# Shaping a nanobody against a Serratia bacteriophage protein

The starting design is a nanobody that sits across strands and loops of its target, a bacteriophage protein from Serratia. All structures and binding outcomes here are computed, not measured.

Target: MIISEIPLTPNNQRFRISLGGKVVNMCIQWRGVAGWTLDLTDEAGGAMAYGLPLVPGRDLLGQFRHLGINGMLVVASDVTAEEYPTKDNLGIGSHLYFVEV

Starting nanobody: QVQLQESGGGLVQAGGSLRLSCAVSGSVLFIFYMDWYRQAPGKQRELVASLKLLGRTKYADSVKGRFTITRDNAKNTVYLQMNSLKPEDTAVYYCHAAILDAGDDGVAQHYWGQGTQVTVSS

This is the structural model for those sequences.
């Protein structure tokens, strides 16, 4: 099991990343009351998953095994496994991890 | 069916050392973090040390520099090395972990051990 942090800032951001050997585009956005969300698109811009809320203590890809991403995306704060990322603490006191099995 | 089991507690003289162990067993998918808490008689349970992902640690001020939390990932075991023990460290020490197990509906759960007594005599 290999755990790596996906480095984020508390800003809307878009970047390309390899997740378990699959290259995707990741978009992170603050949506107010809905909190932080994540979009995944393939290299060509094709939709994979949209509007995934950064829910702590879960595999964000648990319902998306068909996407062929070999690993888990998990969110955890420095305080508890249940604390949602705040507008200002993303990448600072709360973190997105990729877990390769 | 995830279980936490503490060991290594006992009676020790002030200034001495103990090493506590906590082993996790059962159908574990992912461990978010592992912690040690303690509770002295008549007091609230307090966090002593926490081991987060990627080796991040947090310690109560009262134990900084004396206690060290470590993990053996191969054994799913966390340790608390307690040095320079004081009578005020006397408490029941509890292991805690936040764990995503195979039998759950995809949400991490909190698991606690039964506790191990540490008694520091003067």
């Amino acid at each position: 099991m290999i755990i790596s942090e996906i480095p984020l800032t508390p800003n809307n951001q878009r970047f390309r990343i390899s997740l378990g050997g699959k290259v995707v585009n990741m978009c992170i956005q603050w949506r107010g009351v809905a909190g932080w969300t994540l979009d995944l698109t393939d290299e060509a811009g094709g939709a994979m998953a949209y509007g995934l809320p950064l829910v702590p203590g879960r595999d964000l890809l648990g319902q998306f095994r068909h996407l062929g991403i070999n690993g888990m995306l998990v969110v955890a704060s420095d305080v508890t496994a249940e604390e949602y990322p705040t507008k200002d603490n993303l990448g600072i006191g709360s973190h997105l991890y990729f877990v390769e099995v | 069916q995830v279980q936490l089991q503490e060991s290594g507690g006992g009676l020790v003289q002030a200034g001495g050392s103990l090493r506590l162990s906590c082993a996790v067993s059962g159908s574990v998918l992912f461990i978010f973090y592992m912690d040690w808490y303690r509770q002295a008689p008549g007091k609230q349970r307090e966090l002593v040390a926490s081991l987060k992902l990627l080796g991040r640690t947090k310690y109560a001020d009262s134990v900084k520099g004396r206690f060290t939390i470590t993990r053996d990932n191969a054994k799913n075991t966390v340790y608390l090395q307690m040095n320079s023990l004081k009578p005020e460290d006397t408490a029941v020490y509890y292991c805690h972990a936040a764990i995503l197990d195979a039998g759950d509906d995809g949400v991490a759960q909190h698991y606690w051990g039964q506790g191990t007594q540490v008694t520091v005599s003067s």

Numbering runs sequentially along each chain, not by an antibody scheme. In CDR1, F30 covers the target's M1, I3, M72, V74 and V99, while F32 and Y33 meet around target A81. In CDR2, L53, L54 and R56 gather at target Y97. In CDR3, A108 and H110 hydrogen-bond to target G57 and E82, respectively.

Each candidate modifies the working design, meaning the best so far.

## F32L/L53I/R56P

Problem: Where does F32L/L53I/R56P land relative to the starting design?

Solution: Far below it in predicted binding. Originally, F32 lies against target G57, V74, A76 and A81, L53 touches target Y97, and R56 forms a salt bridge with target E5. The candidate cannot be placed reliably. Losing the ring or the charge could matter, but the effects are inseparable.

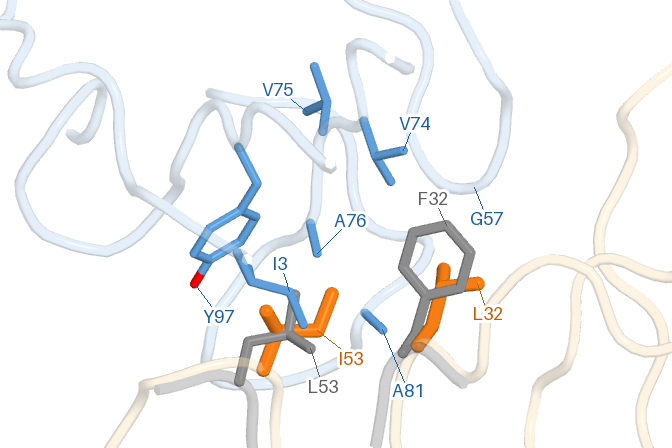
F32L/L53I near target V74, A76 and Y97, with old side chains gray, new ones orange and target residues blue. Dashes in these pictures mark polar contacts in a single prediction; the description keeps to bonds found in a majority of the models.

## Y33F

Problem: Does the nanobody bind better with Y33F?

Solution: No, predicted binding is about the same, so Y33 stays. Either ring rests on target T80 and A81, suggesting the hydroxyl adds little here. The binder's R56 gains a salt bridge to target D78 without evident benefit.

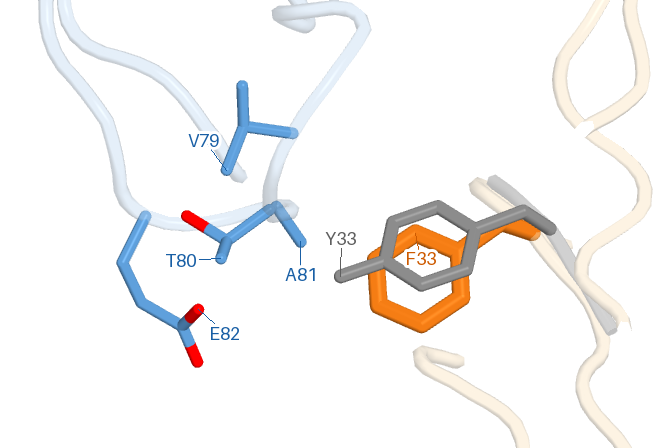
Y33F beside target T80 and A81.

## R56Y

Problem: Which binds more tightly, R56Y or the working design?

Solution: The working design, by prediction. Arginine pairs with target E5, leans on H95 and hydrogen-bonds to Y97. Tyrosine yields no dependable binding arrangement, plausibly because it lacks the charge that complements E5.

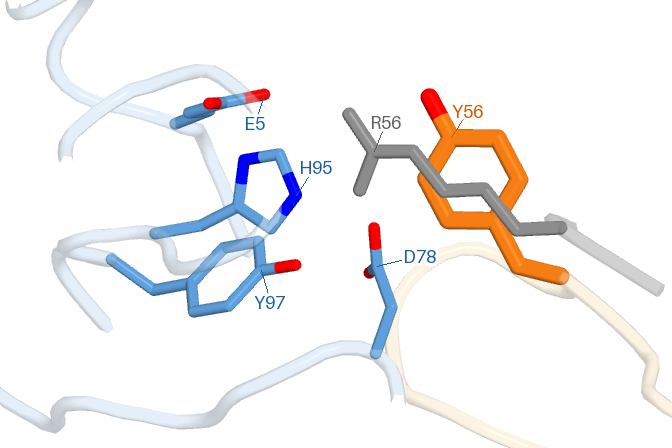
R56Y among target E5, D78, H95 and Y97.

## V107P

Problem: Should V107P go into affinity maturation?

Solution: Yes; it is predicted to boost binding and joins the working design. Both residues only graze target G57 and R58, so contacts do not explain the gain. Proline restricts the backbone and may steady CDR3.

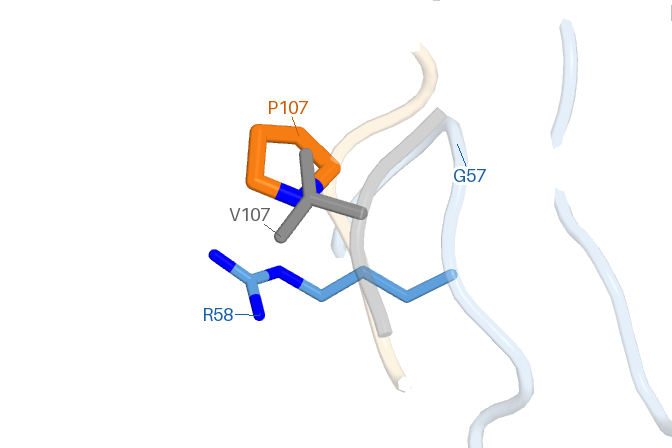
V107P beside target G57 and R58.

## G103Y

Problem: Where does G103Y land relative to the working design?

Solution: On par in predicted binding, so it is set aside. Neither glycine nor tyrosine keeps contact with the target from this CDR3 position.

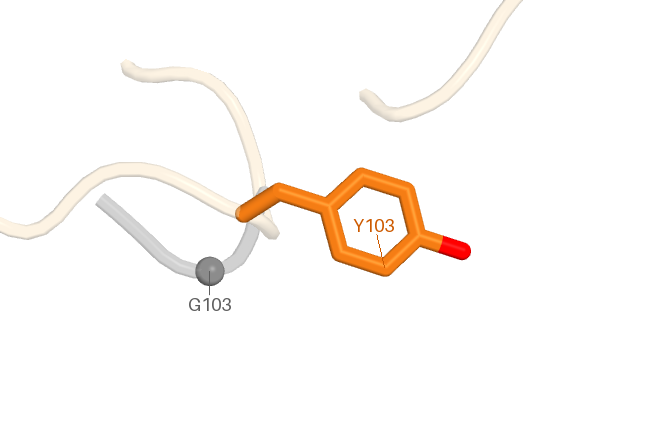
G103Y, with no target residue close enough to draw.

## L54Y

Problem: Does L54Y improve binding?

Solution: No, the prediction is far worse. In CDR2, leucine nestles against target I3 and Y97, whereas the tyrosine candidate finds no convincing placement. The larger, rigid ring may not fit against these strands.

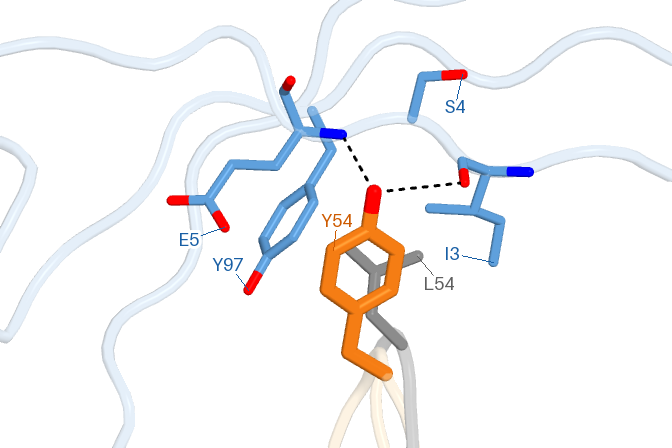
L54Y near target I3, E5 and Y97.

## Y33F with P107 in place

Problem: Which binds more tightly, Y33F or the working design that now carries P107?

Solution: The Y33F candidate is predicted to, and it becomes the working design. Both rings still contact target T80 and A81, leaving the gain unexplained. A substitution's value can apparently depend on the rest of the sequence.

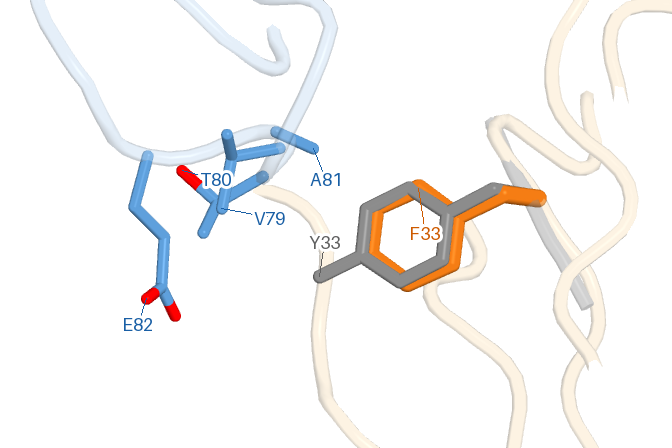
Y33F against target T80 and A81.

## D104G

Problem: Does D104G belong in affinity maturation?

Solution: It is optional; predicted binding seems unaffected, and D104 stays. Neither residue engages the target consistently, so this CDR3 charge appears dispensable.

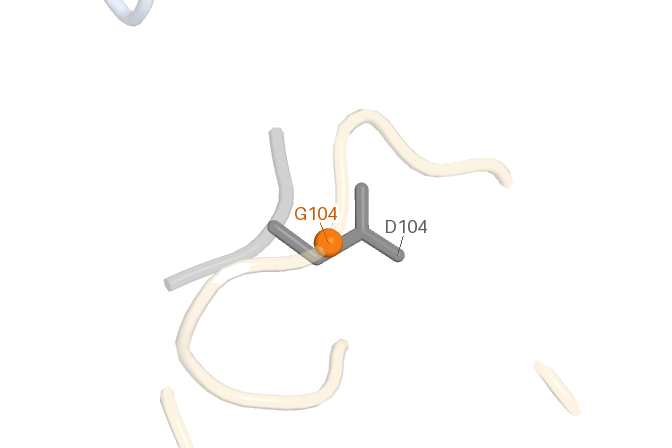
D104G, with no target residue within drawing range.

## K52G/G55D/G103Y

Problem: Where does K52G/G55D/G103Y stand against the working design?

Solution: Above it in predicted binding, and all three substitutions carry forward. In CDR2, K52G gives up a hydrogen bond to the backbone of target V79, while positions 55 and 103 lack lasting contacts before and after.

Elsewhere, binder F33 and R56 gain packing and a salt bridge, respectively, with target D78, and binder A108 settles against target G57. Removing lysine may make room around D78, but no substitution can be credited alone.

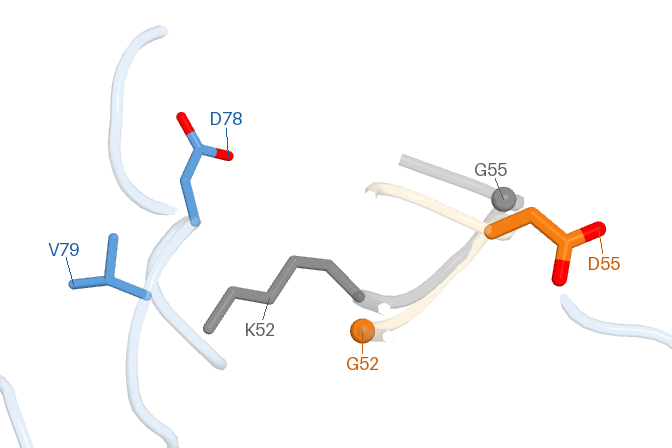
K52G/G55D near target D78 and V79.

## K58Y

Problem: Does the nanobody bind better with K58Y?

Solution: No, computed binding is far worse. Lysine and tyrosine alike only brush target V79, so the contacts offer no explanation. Even a peripheral CDR2 residue can be costly to replace.

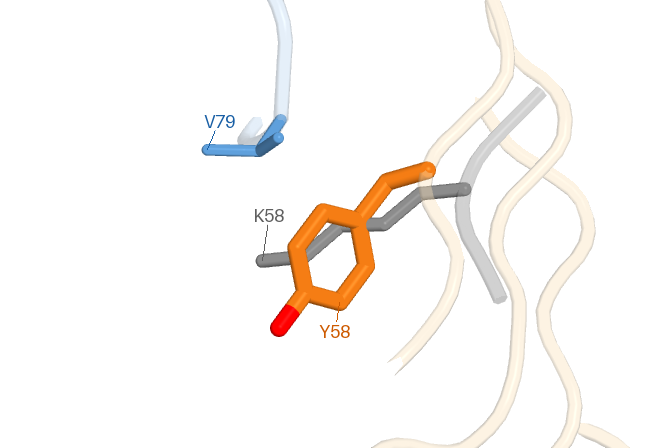
K58Y beside target V79.

## L53I

Problem: Between L53I and the working design, which binds more tightly?

Solution: Neither; their predictions look equivalent, and L53 stays. Both isomers rest on target Y97, which seems to accept either hydrophobic shape from this CDR2 position.

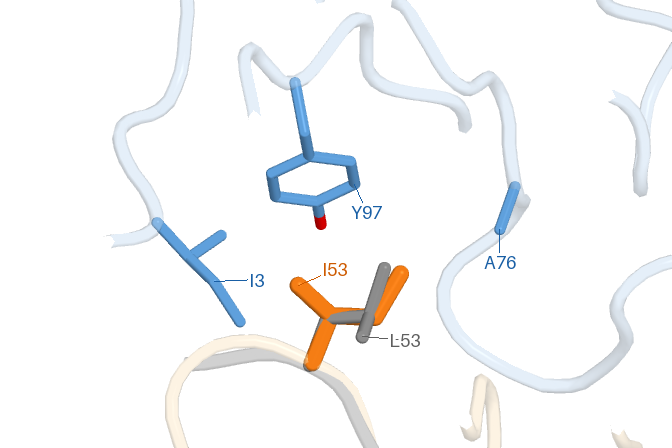
L53I near target I3, A76 and Y97.

## L54W

Problem: Should L54W go into affinity maturation?

Solution: No; it is expected to undermine binding severely. Leucine's fit against target I3 and Y97 gives way to an uncertain placement. Together with L54Y, this suggests too little room for an aromatic ring.

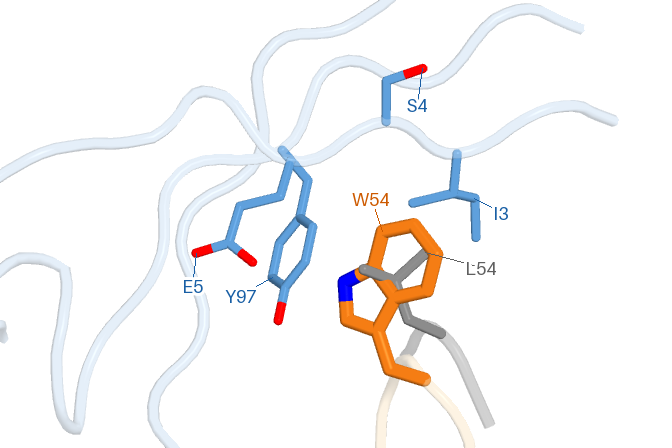
L54W near target I3, E5 and Y97.

## F32D/F33N/R56W

Problem: Where does F32D/F33N/R56W land relative to the working design?

Solution: Far below it in predicted binding. The CDR1 phenylalanines cover target residues including V74, A76, V79 and A81, while R56 pairs with target E5 and D78. The candidate has no trustworthy placement. Small polar side chains probably suit that nonpolar surface poorly, and tryptophan cannot form salt bridges, though the individual costs are unknown.

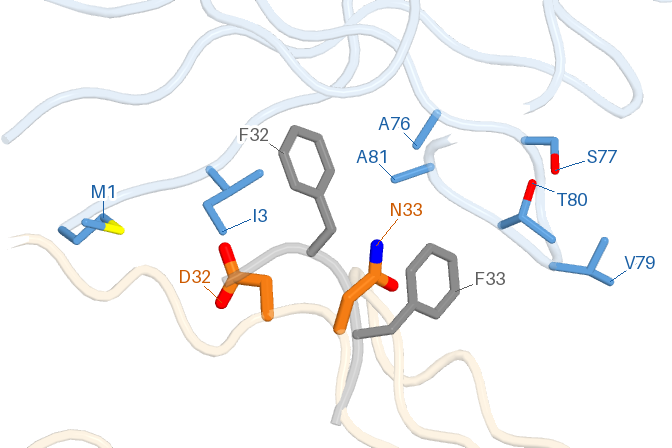
F32D/F33N, laid onto the earlier design's pose, near target A76, V79, T80 and A81.

## L29Y/F30G/P107A

Problem: Does L29Y/F30G/P107A strengthen binding?

Solution: No, modelled binding is far worse. Y29 loses leucine's contact with target M72, G30 merely grazes M1 of the target patch that phenylalanine covers, and A107 brushes target R58 but no longer G57.

Other contacts shift too: binder G106 gains a backbone hydrogen bond with target D59, while binder F33 leaves target D78 and V79. Uncovering the hydrophobic patch is a likely cause, though not an isolated one.

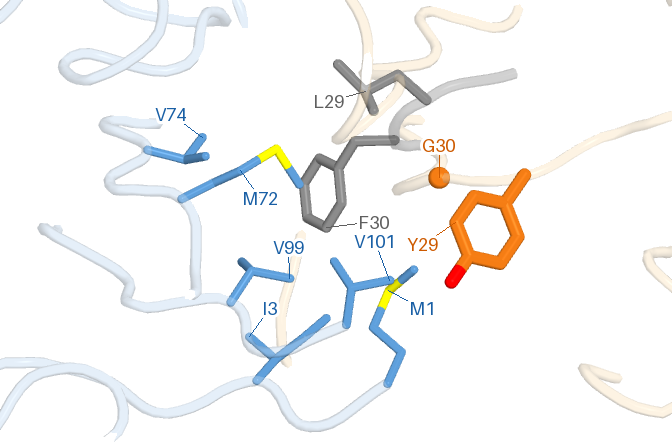
L29Y/F30G near target M1, I3, M72, V74 and V99.

## D105G

Problem: Which holds the target more tightly, D105G or the working design?

Solution: The working design is predicted to. Aspartate has no stable target contact, whereas glycine skims target R58, D59, G62 and Q63. Binder D104 and F32 gain contacts with that region, but F32 loses target A76 and A81, and binder L29 loses target M72. A more flexible CDR3 may pull CDR1 out of position.

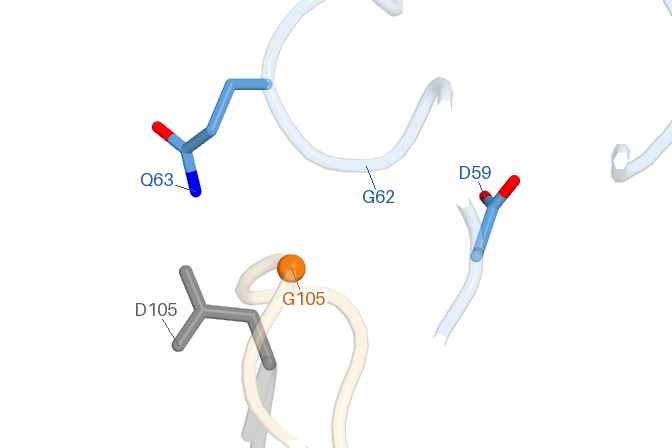
D105G near target D59, G62 and Q63.

## L29F/F30L/F33Y

Problem: Is L29F/F30L/F33Y worth taking into affinity maturation?

Solution: No; it seems to weaken predicted binding. F29 extends beyond target M72 to M1 and V101, but L30 only skims the patch that F30 covers. Y33 hydrogen-bonds to the backbone of target S77 and T80, while both it and binder R56 lose target D78. The added contacts apparently fail to offset the losses.

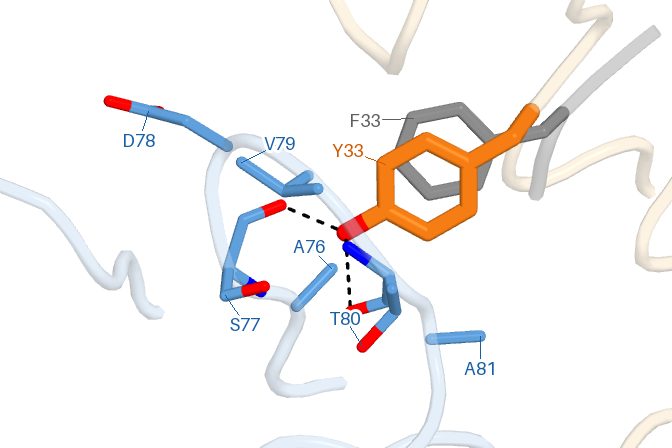
F33Y near target S77, D78 and T80.

## I31L/F33Y/L53I

Problem: Where does I31L/F33Y/L53I stand against the working design?

Solution: Far below it, as computed. In CDR1, neither residue at position 31 holds a target contact, and in CDR2, I53 keeps target Y97. Y33 trades packing on target D78 and V79 for hydrogen bonds to the backbone of S77 and T80. These modest shifts do not readily explain so large a drop.

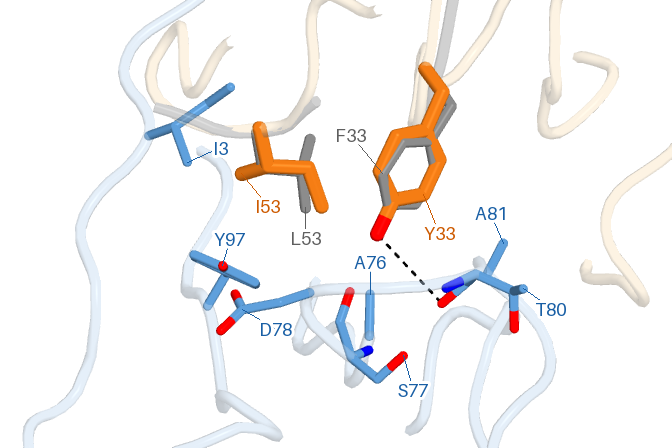
F33Y/L53I near target S77, T80 and Y97.

## F33Y

Problem: Does the nanobody bind better with F33Y alone?

Solution: No, predicted binding is worse, so F33 stays. Tyrosine keeps target T80 and A81 but loses D78 and V79. In this background, its hydroxyl may stop the ring from settling along the target loop.

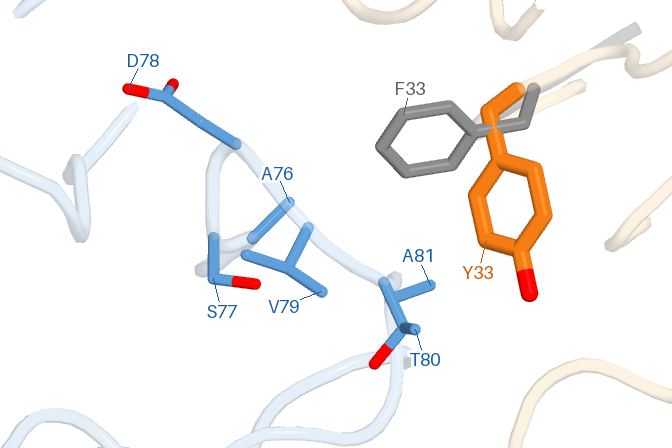
F33Y beside target D78, V79, T80 and A81.

## What this target wants

The best design overall carries Y33F/K52G/G55D/G103Y/V107P. It is predicted to bind far better than the start, with moderate confidence in the modelled interface.

Final nanobody: QVQLQESGGGLVQAGGSLRLSCAVSGSVLFIFFMDWYRQAPGKQRELVASLGLLDRTKYADSVKGRFTITRDNAKNTVYLQMNSLKPEDTAVYYCHAAILDAYDDGPAQHYWGQGTQVTVSS

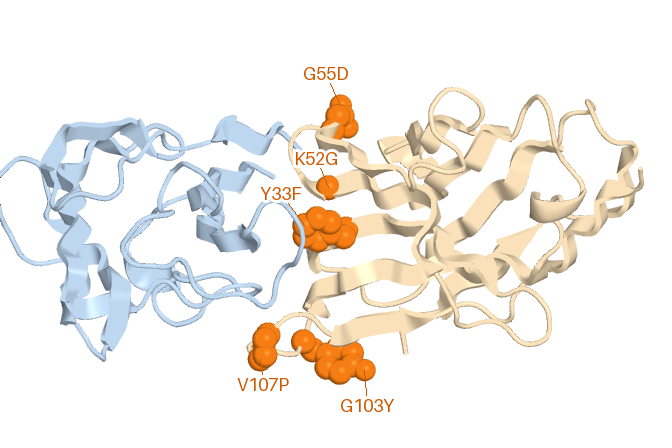
The final complex, with the target pale blue, the binder pale orange and side chains that differ from the start as orange spheres.

The predictions favor a hydrophobic CDR1, with L29 and F30 on the target patch around M72, F32 over target V74 and A76, and F33 along the target loop from D78 to A81. Phenylalanine outperforms tyrosine at position 33 only in the later backgrounds, and positions 29, 30 and 32 are tested only in combinations.

In CDR2, they favor leucine or isoleucine at 53 and leucine at 54 against target Y97, with arginine at 56 bridging target E5 and D78. In CDR3, they favor proline at 107, alongside the hydrogen bonds from A108 and H110 to target G57 and E82.

They argue against aromatic replacements at binder positions 54, 56 and 58, glycine at 105, and combinations that strip CDR1 of its rings.